# Shaping a nanobody against a sugar O-acetyltransferase

The target is a sugar O-acetyltransferase from Lactobacillales.

Target sequence: MLEIKTEGTVYIDIPFQFDFGTNLHFSGNFYANTDCLFLDTGDINFGKNVKLGPRVQIYTVNHPVDPTERLEKGLAIASPVMIGDNVWIGGGSIINPGVVIGANTVIGSGSVVTRSLPSNVLAAGVPAKVIREI

Starting nanobody, numbered sequentially along its chain: QVQLVESGGRLVQTGGSLRLSCAASGDTSSIYKMGWFRQAPGKEREFVAAIKWEDGIEYYADSVAGRFTISRDNAKNTVALQMNSLKPEDTAIYYCAAFPRKSSTSIKTYWGQGTQVTVSS

Predicted structure:
């Protein structure tokens, strides 16, 4: 049994995967379609009324980019992800560590979100870019 | 089952250091990672640091990276958290957690009772 702290309803279609299972935080009325991956080594915070398409992946861990540092230090950094109220993330999208997505924003399917996005936009692509305001 | 006992929490001044310890006892054979979480008044419990047995990698929240160090006692199911350069925002109850290997039927996290850390200005 996952250890989920929640307000309101949380519905996640199986299968889905996670790291700790303790670091998913829901503000209410959450839906995720099948095959999602929540690498919650760091905290993943969902606002109210968030919807995820299938195969959405959320990462919270970076290893050092420099290969010498990566070999020598043996550590990783967990950077929390924040998903605002009423966000819809299209299926197959990837959210990178430390990203904040503003409220009401829509992410087009198959996107890779490498940087934080403002509220009230449609964004898509690899890397995801703002397409227009909504 | 598994029991976790934290120790070392106390009042310290800003800039000070503190070492927390957590010992696991009971049926610990399935435990493969241990870590520290914290909860400040009015906030959700958040990740601080962990170490996974299989890769030996230390994992840190970005808010504590460079200031806190997690370590494992080789012969014991014991972890410590060395906390340096403490700030008032580090004030929280610190919880030790132990994670058994996942199974097809259940996942259970074991939690300690917590130890209070207070950082005064």
């Amino acid at each position: 049994m996952l250890e989920i702290k929640t307000e309101g309803t949380v519905y996640i279609d199986i299968p889905f995967q996670f790291d700790f299972g303790t670091n998913l935080h829901f503000s209410g009325n959450f839906y995720a379609n099948t095959d999602c991956l929540f690498l919650d080594t760091g905290d993943i915070n969902f606002g109210k009324n968030v919807k995820l398409g299938p195969r959405v992946q959320i990462y919270t861990v970076n290893h050092p980019v420099d290969p010498t540092e990566r070999l020598e230090k043996g550590l990783a950094i967990a950077s929390p992800v924040m998903i605002g109220d009423n966000v819809w993330i299209g299926g197959g999208s990837i959210i990178n560590p430390g990203v904040v997505i503003g409220a009401n924003t829509v992410i087009g399917s198959g996107s890779v979100v490498t940087r934080s996005l403002p509220s009230n936009v449609l964004a898509a692509g690899v890397p995801a870019k703002v397409i227009r305001e909504i | 089952q598994v029991q976790l006992v934290e120790s070392g929490g106390r009042l310290v001044q800003t800039g000070g250091s503190l070492r927390l310890s957590c010992a696991a006892s009971g049926d610990t054979s399935s435990i493969y990672k241990m870590g520290w979480f914290r909860q400040a008044p009015g906030k959700e419990r958040e990740f601080v640091a962990a170490i996974k047995w299989e890769d030996g990698i230390e994992y840190y929240a970005d808010s504590v990276a460079g200031r806190f160090t997690i370590s494992r006692d080789n012969a014991k199911n014991t972890v410590a958290l060395q906390m340096n350069s403490l700030k008032p925002e580090d004030t929280a109850i610190y919880y030790c957690a132990a994670f058994p290997r996942k199974s097809s039927t259940s996942i259970k996290t074991y939690w300690g009772q917590g130890t209070q850390v207070t950082v005064s200005s």

All structures and outcomes here are computed predictions, not laboratory measurements.

## Design 1

Q: The binder's Lys33, in CDR1, forms a salt bridge with target Asp19 and rests against Phe20, while its Ser29 and Thr105 make no steady contact. What follows from p.Ser29Phe, p.Lys33Ile and p.Thr105Ser?

A: The design ranks far worse than the start and cannot be placed confidently on the target. Losing the charge pair is a plausible cause, though the changes are not separated.

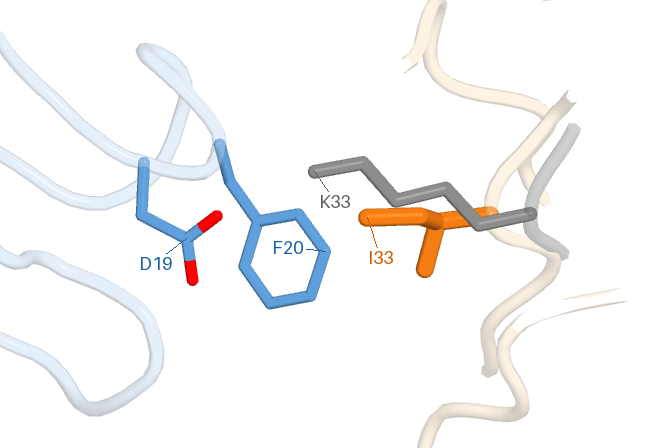
The change p.Lys33Ile, laid onto the earlier pose beside target Asp19 and Phe20, with the old side chain gray, the new orange and target residues blue. These views use one predicted model apiece and draw its polar contacts as dashes; a bond that most other predictions lack is treated as absent in the text.

## Design 2

Q: In the binder's CDR3, Thr109 grazes target Glu3 and Thr22. What does p.Thr109Lys do?

A: The ranking is about the same, so the start stays. Lysine lies against target Gly21 and Thr22 but forms no salt bridge with Glu3, perhaps explaining why its charge adds little.

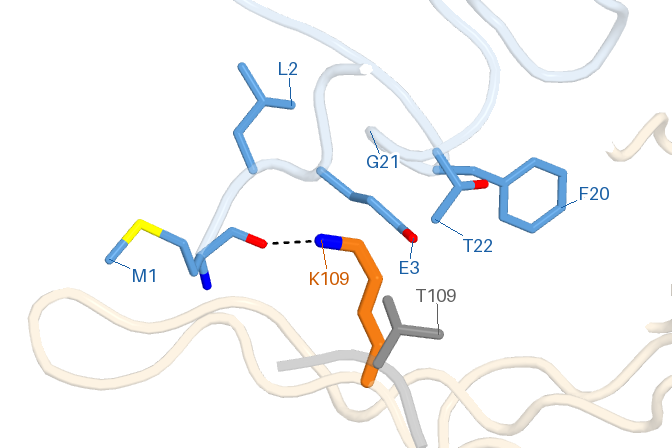
The change p.Thr109Lys near target Glu3, Gly21 and Thr22.

## Design 3

Q: Binder Tyr59, in CDR2, sits against target Thr41, Val61 and Ala76; binder Phe99, in CDR3, meets target Phe20. How do p.Tyr59Ala and p.Phe99Tyr fare?

A: The predicted effect is strongly negative, with no reliable pose. Alanine probably leaves a gap where the ring was, though the new hydroxyl at 99 may also matter.

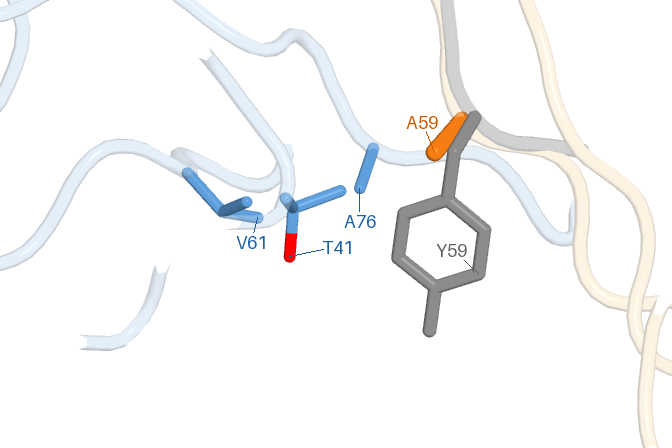
The change p.Tyr59Ala with target Thr41, Val61 and Ala76.

## Design 4

Q: Binder Lys108, in CDR3, has no steady target partner. What comes of p.Lys108Tyr?

A: It ranks better and becomes the best design so far. Tyrosine only brushes target Met1, but binder Ile107 now leans on that methionine, and binder Lys33 gains a hydrogen bond to the target's Asp19 backbone. The benefit may be indirect, through how the loop sits.

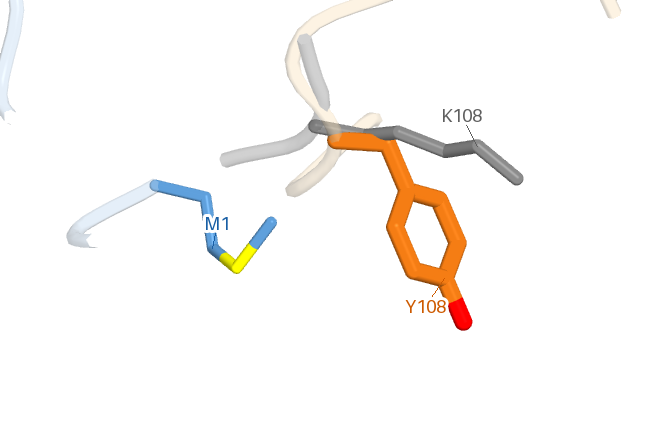
The change p.Lys108Tyr beside target Met1.

## Design 5

Q: Binder Ile57, in CDR2, now covers target His63, Gly74 and Leu75, and binder Ile107 touches target Met1. What about p.Ile57Pro with p.Ile107Gln?

A: This pair ranks far worse. Proline reaches only Gly74, glutamine hardly meets Met1, and target Asp19 loses its salt bridge with binder Lys52 and its backbone hydrogen bond with binder Lys33. Reduced nonpolar contact or a distorted CDR2 could be responsible.

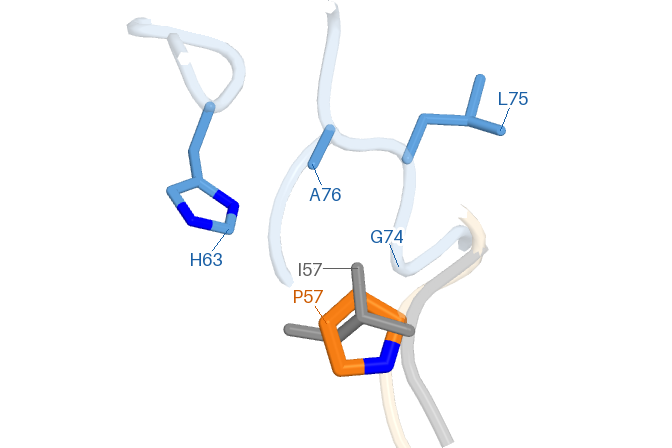
The change p.Ile57Pro with target His63, Gly74, Leu75 and Ala76.

## Design 6

Q: With binder Ile57 on that same patch and Tyr108 skimming target Met1, how do p.Ile57Arg and p.Tyr108Asn rank?

A: They rank far worse, and no dependable pose emerges. Arginine's charge may suit the largely nonpolar patch poorly, but the previously helpful tyrosine is also gone.

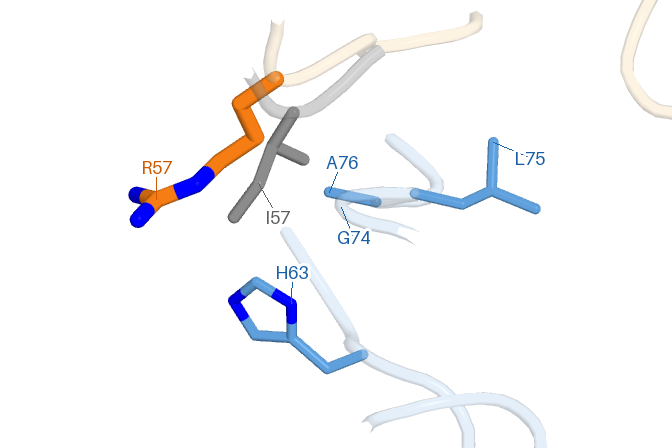
The change p.Ile57Arg with target His63, Gly74, Leu75 and Ala76.

## Design 7

Q: Suppose those two binder positions change along with Tyr59, the ring over target Thr41, Val61 and Ala76. What do p.Ile57Val, p.Tyr59Trp and p.Tyr108Leu give?

A: The predicted effect is strongly negative, leaving the binder's placement uncertain. All three replacements are hydrophobic, so shape may be the issue: valine is shorter than isoleucine, and tryptophan bulkier than tyrosine.

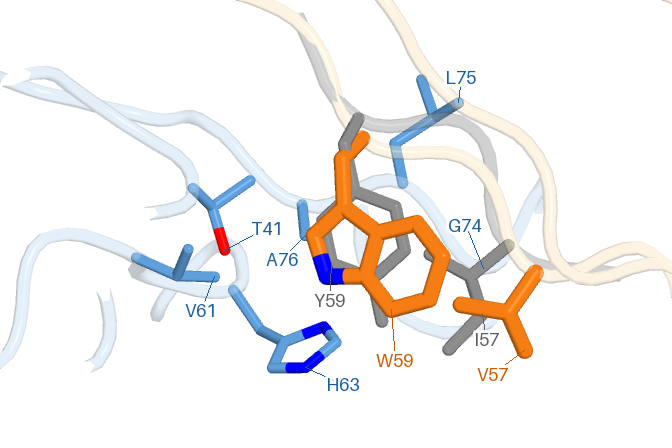
The changes p.Tyr59Trp and p.Ile57Val among target Thr41, Val61, His63 and Leu75.

## Design 8

Q: Binder Tyr32, in CDR1, makes no steady contact, while Ile107 rests on target Met1. What happens with p.Tyr32Gln and p.Ile107Phe?

A: The design ranks better, and both changes carry forward. Binder Phe107 touches target Met1 and Phe18 and makes a backbone hydrogen bond with Met1. Binder Gln32 finds no partner, and Lys33 loses its bond to the target's Asp19 backbone. An aromatic ring meeting two nonpolar side chains plausibly helps, but neither change is tested alone.

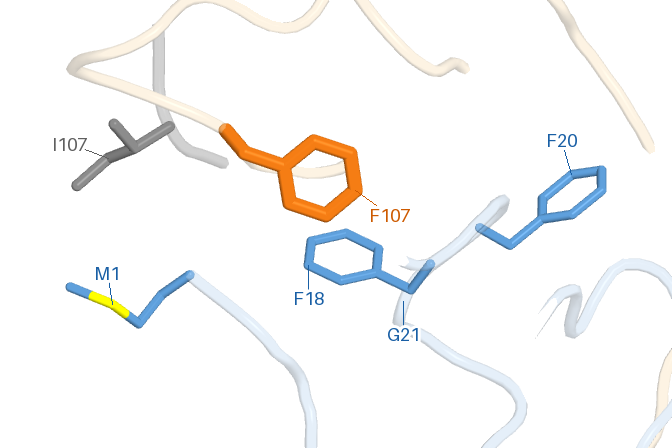
The change p.Ile107Phe near target Met1, Phe18 and Phe20.

## Design 9

Q: In CDR2, binder Gly56 grazes target Gly74, and binder Glu58 touches target Leu75 while pairing its backbone with Gly74 and Ala76. Binder Tyr108 now lacks steady contact. How do p.Gly56Arg, p.Glu58Tyr and p.Tyr108Arg fare?

A: The predicted effect is positive, making this the best design so far. Tyr58 keeps the backbone bonds but not the Leu75 contact, and neither arginine engages firmly. Elsewhere, binder Ile57 reaches target Ala76, binder Phe99 reaches target Thr22, and binder Lys33 regains its hydrogen bond. The new side chains' contacts do not explain the gain; the interface may settle differently.

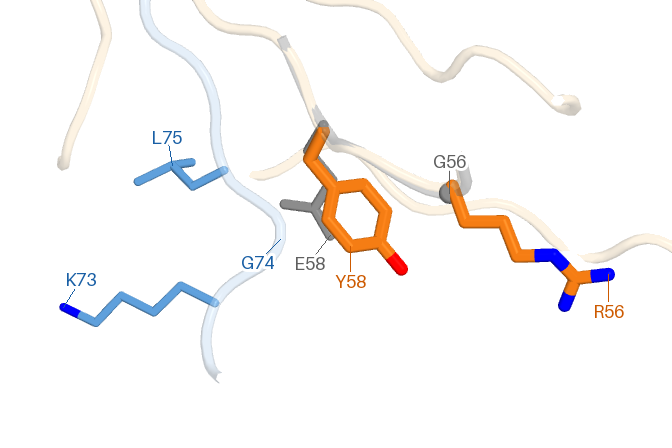
The changes p.Glu58Tyr and p.Gly56Arg beside target Lys73, Gly74 and Leu75.

## Design 10

Q: Binder Tyr58 pairs with the target backbone, Tyr59 covers target Thr41, Val61 and Ala76, and binder Arg108 has no steady partner. What of p.Tyr58Ser, p.Tyr59Trp and p.Arg108Ile?

A: Together they rank far worse, without a trustworthy pose. Tryptophan at 59 again accompanies a large drop, suggesting a poor fit, though again other changes could contribute.

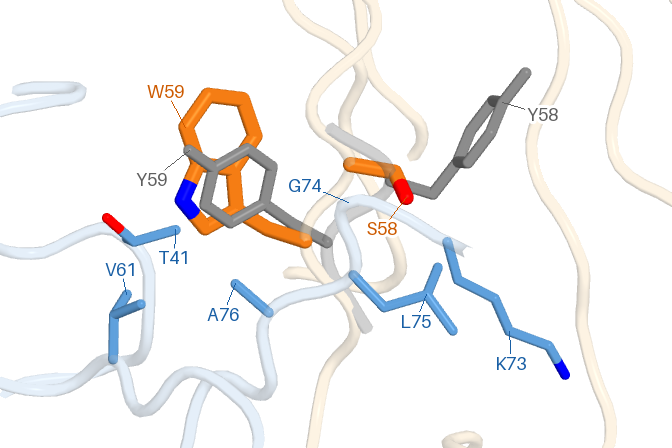
The changes p.Tyr59Trp and p.Tyr58Ser with target Thr41, Val61, Gly74 and Ala76.

## Design 11

Q: Binder Lys33 holds target Asp19 and Phe20. In CDR3, binder Lys102 lies against target Phe18 and hydrogen-bonds to the backbone there and at Asp19; binder Gln32 has no steady contact. What follows from p.Gln32Asn, p.Lys33Tyr and p.Lys102Pro?

A: The predicted effect is strongly negative, and the pose is unresolved. Removing both lysines probably dismantles much of the polar network around Asp19.

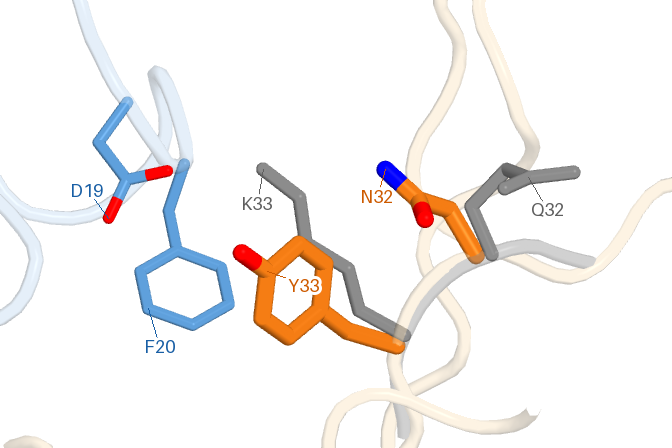
The changes p.Lys33Tyr and p.Gln32Asn, laid onto the earlier pose beside target Asp19 and Phe20.

## Design 12

Q: Binder Ile57 spans target His63, Gly74, Leu75 and Ala76, whereas binder Ser106, in CDR3, touches nothing steadily. How do p.Ile57Tyr and p.Ser106Thr rank?

A: They rank about the same and are not kept. Tyrosine covers the same patch, and threonine stays unengaged. Position 57 apparently has room for a large, uncharged ring.

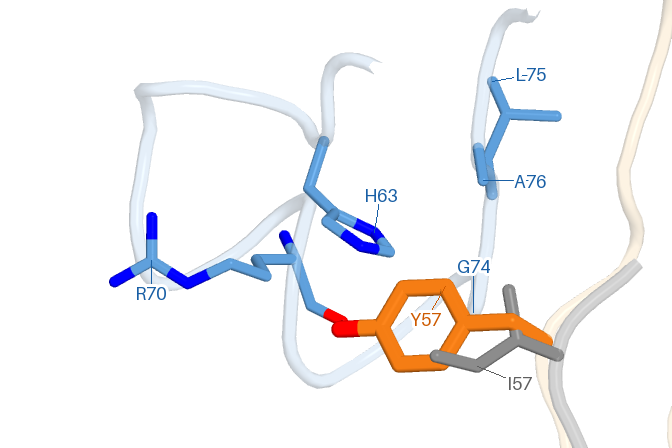
The change p.Ile57Tyr with target His63, Arg70, Gly74, Leu75 and Ala76.

## Design 13

Q: Binder Tyr58 bonds to target Gly74 and Ala76, binder Lys102 to target Phe18 and Asp19, and binder Thr105 lacks a partner. What do p.Tyr58Glu, p.Lys102Tyr and p.Thr105Ser do?

A: The design ranks worse. Glutamate preserves the backbone pairing and touches target Leu75, but neither Tyr102 nor Ser105 engages the target. The lysine's lost hydrogen bonds are a likely cost, possibly alongside the reversal at 58.

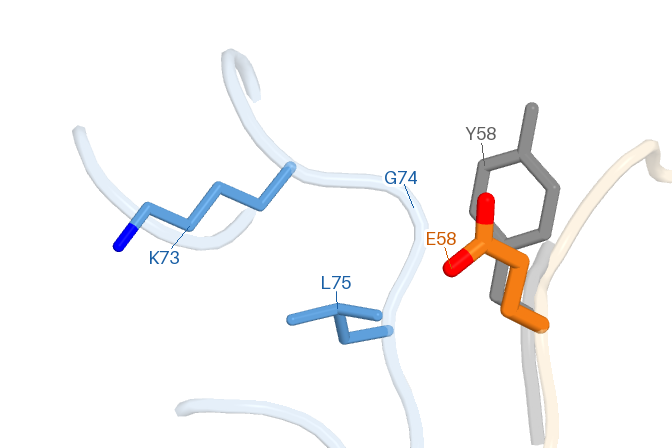
The change p.Tyr58Glu beside target Lys73, Gly74 and Leu75.

## Design 14

Q: Binder Lys52, in CDR2, forms a salt bridge with target Asp19, whose backbone binder Lys102 holds; binder Ile57 covers the patch around target Leu75. What comes of p.Lys52Phe, p.Ile57Pro and p.Lys102Leu?

A: The result ranks far worse. Neither lysine replacement makes steady contact, and proline retains only target His63. Nonpolar side chains cannot reproduce the bonds to Asp19, which probably compounds the loss at 57.

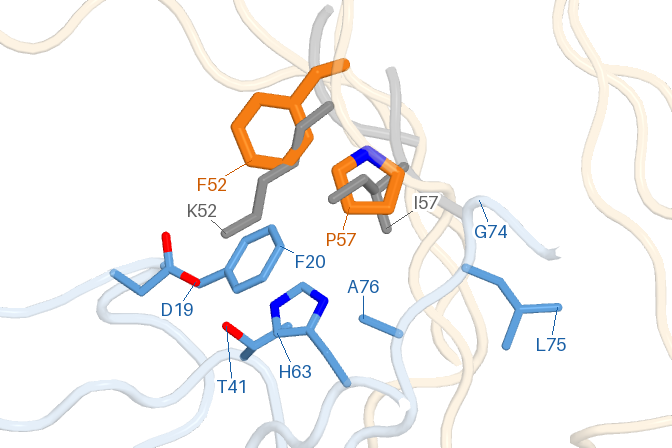
The changes p.Ile57Pro and p.Lys52Phe with target Asp19, Phe20, His63 and Leu75.

## Design 15

Q: In the best design so far, binder Phe107 only skims target Met1, Phe18 and Phe20. What does p.Phe107Asn do?

A: The predicted effect is roughly neutral, and phenylalanine stays. Asparagine rests against Met1, while binder Lys102 stops leaning on target Phe18. The ring seems dispensable in this setting.

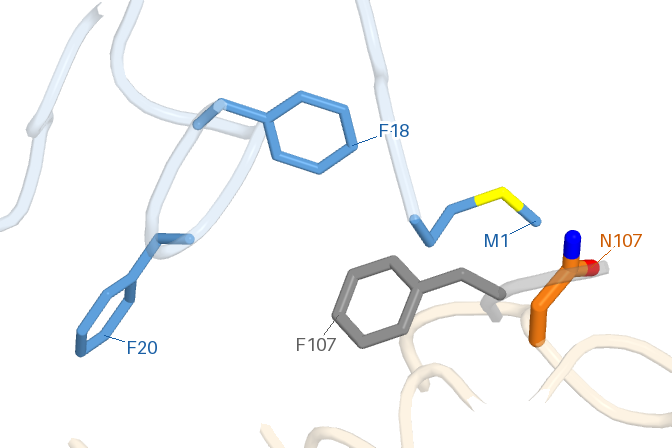
The change p.Phe107Asn near target Met1, Phe18 and Phe20.

## Design 16

Q: Binder Arg56, Ile57 and Tyr58 run alongside target Gly74 to Ala76, with Ile57 also reaching target His63. How do p.Arg56Gly, p.Ile57Thr and p.Tyr58Glu fare?

A: They rank far worse. Glutamate gains a salt bridge with target Lys73, but threonine touches only Gly74, and target Asp19 loses the bridge from binder Lys52 and the backbone bond from binder Lys33. The new charge pair apparently cannot offset these losses.

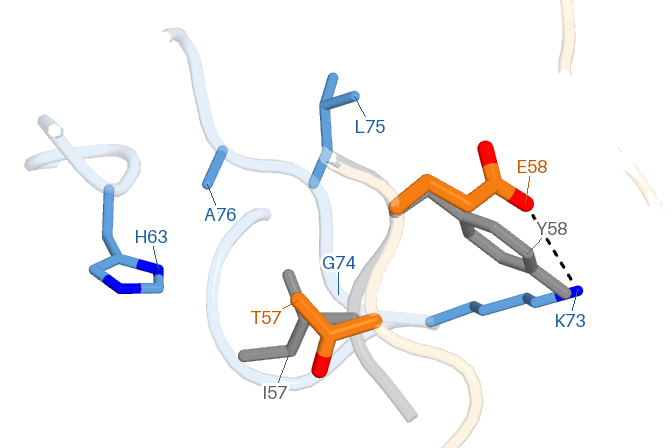
The changes p.Tyr58Glu and p.Ile57Thr with target His63, Lys73, Gly74 and Leu75.

## Design 17

Q: Binder Tyr59 still lies over target Thr41, Val61 and Ala76. What is the effect of p.Tyr59Gln alone?

A: The predicted effect is strongly negative. Glutamine keeps only Thr41, binder Ile57 leaves target His63, and the same bonds to target Asp19 vanish as in design 16. The ring probably both fills this patch and steadies its neighbors.

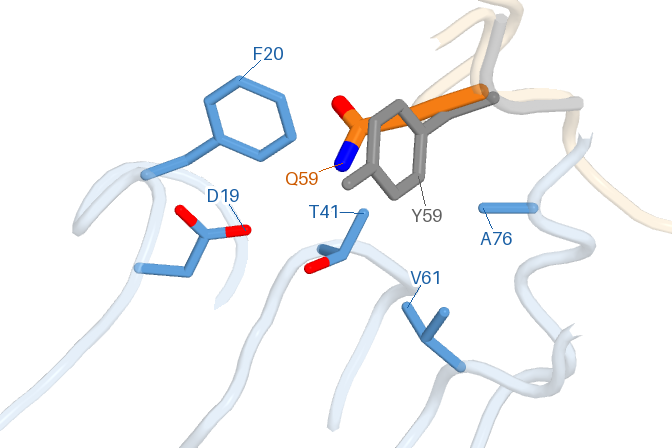
The change p.Tyr59Gln with target Asp19, Phe20, Thr41, Val61 and Ala76.

## The best design overall

Design 9 is the final choice and ranks far better than the start, with a moderately confident predicted interface. It carries p.Tyr32Gln, p.Gly56Arg, p.Glu58Tyr, p.Ile107Phe and p.Lys108Arg.

Final sequence: QVQLVESGGRLVQTGGSLRLSCAASGDTSSIQKMGWFRQAPGKEREFVAAIKWEDRIYYYADSVAGRFTISRDNAKNTVALQMNSLKPEDTAIYYCAAFPRKSSTSFRTYWGQGTQVTVSS

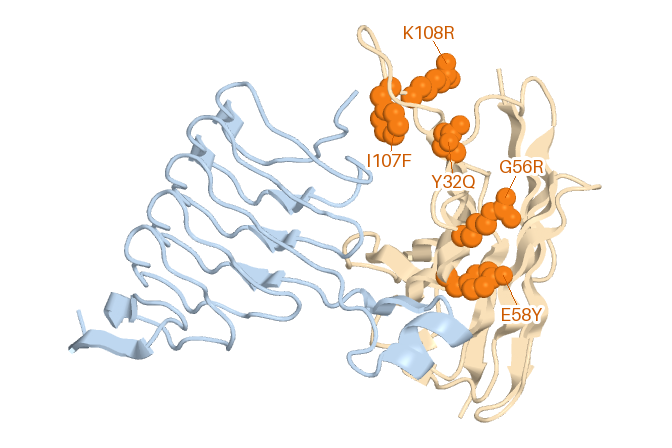
The final complex, with the target pale blue, the binder pale orange and side chains that differ from the start as orange spheres.

## What this target wants from a binder

The predictions favor tyrosine at binder position 59, over target Thr41, Val61 and Ala76, and a sizable uncharged residue, isoleucine or tyrosine, at 57. They also favor lysines at binder positions 33, 52 and 102 around target Asp19, although that evidence comes from combined changes.

Binder positions 58, 60 and 62 pair their backbones with target Gly74, Ala76 and Ala78, while binder Phe47 and Phe99 meet target Phe20. These contacts persist from start to finish, but their importance is not isolated. The gains come from changes beside this core, among binder positions 32, 56, 58, 107 and 108, where side-chain needs are less clear.

The predictions argue most directly against glutamine at 59. With less certainty, they disfavor alanine or tryptophan there, proline, arginine, valine or threonine at 57, and replacing the lysines that surround target Asp19.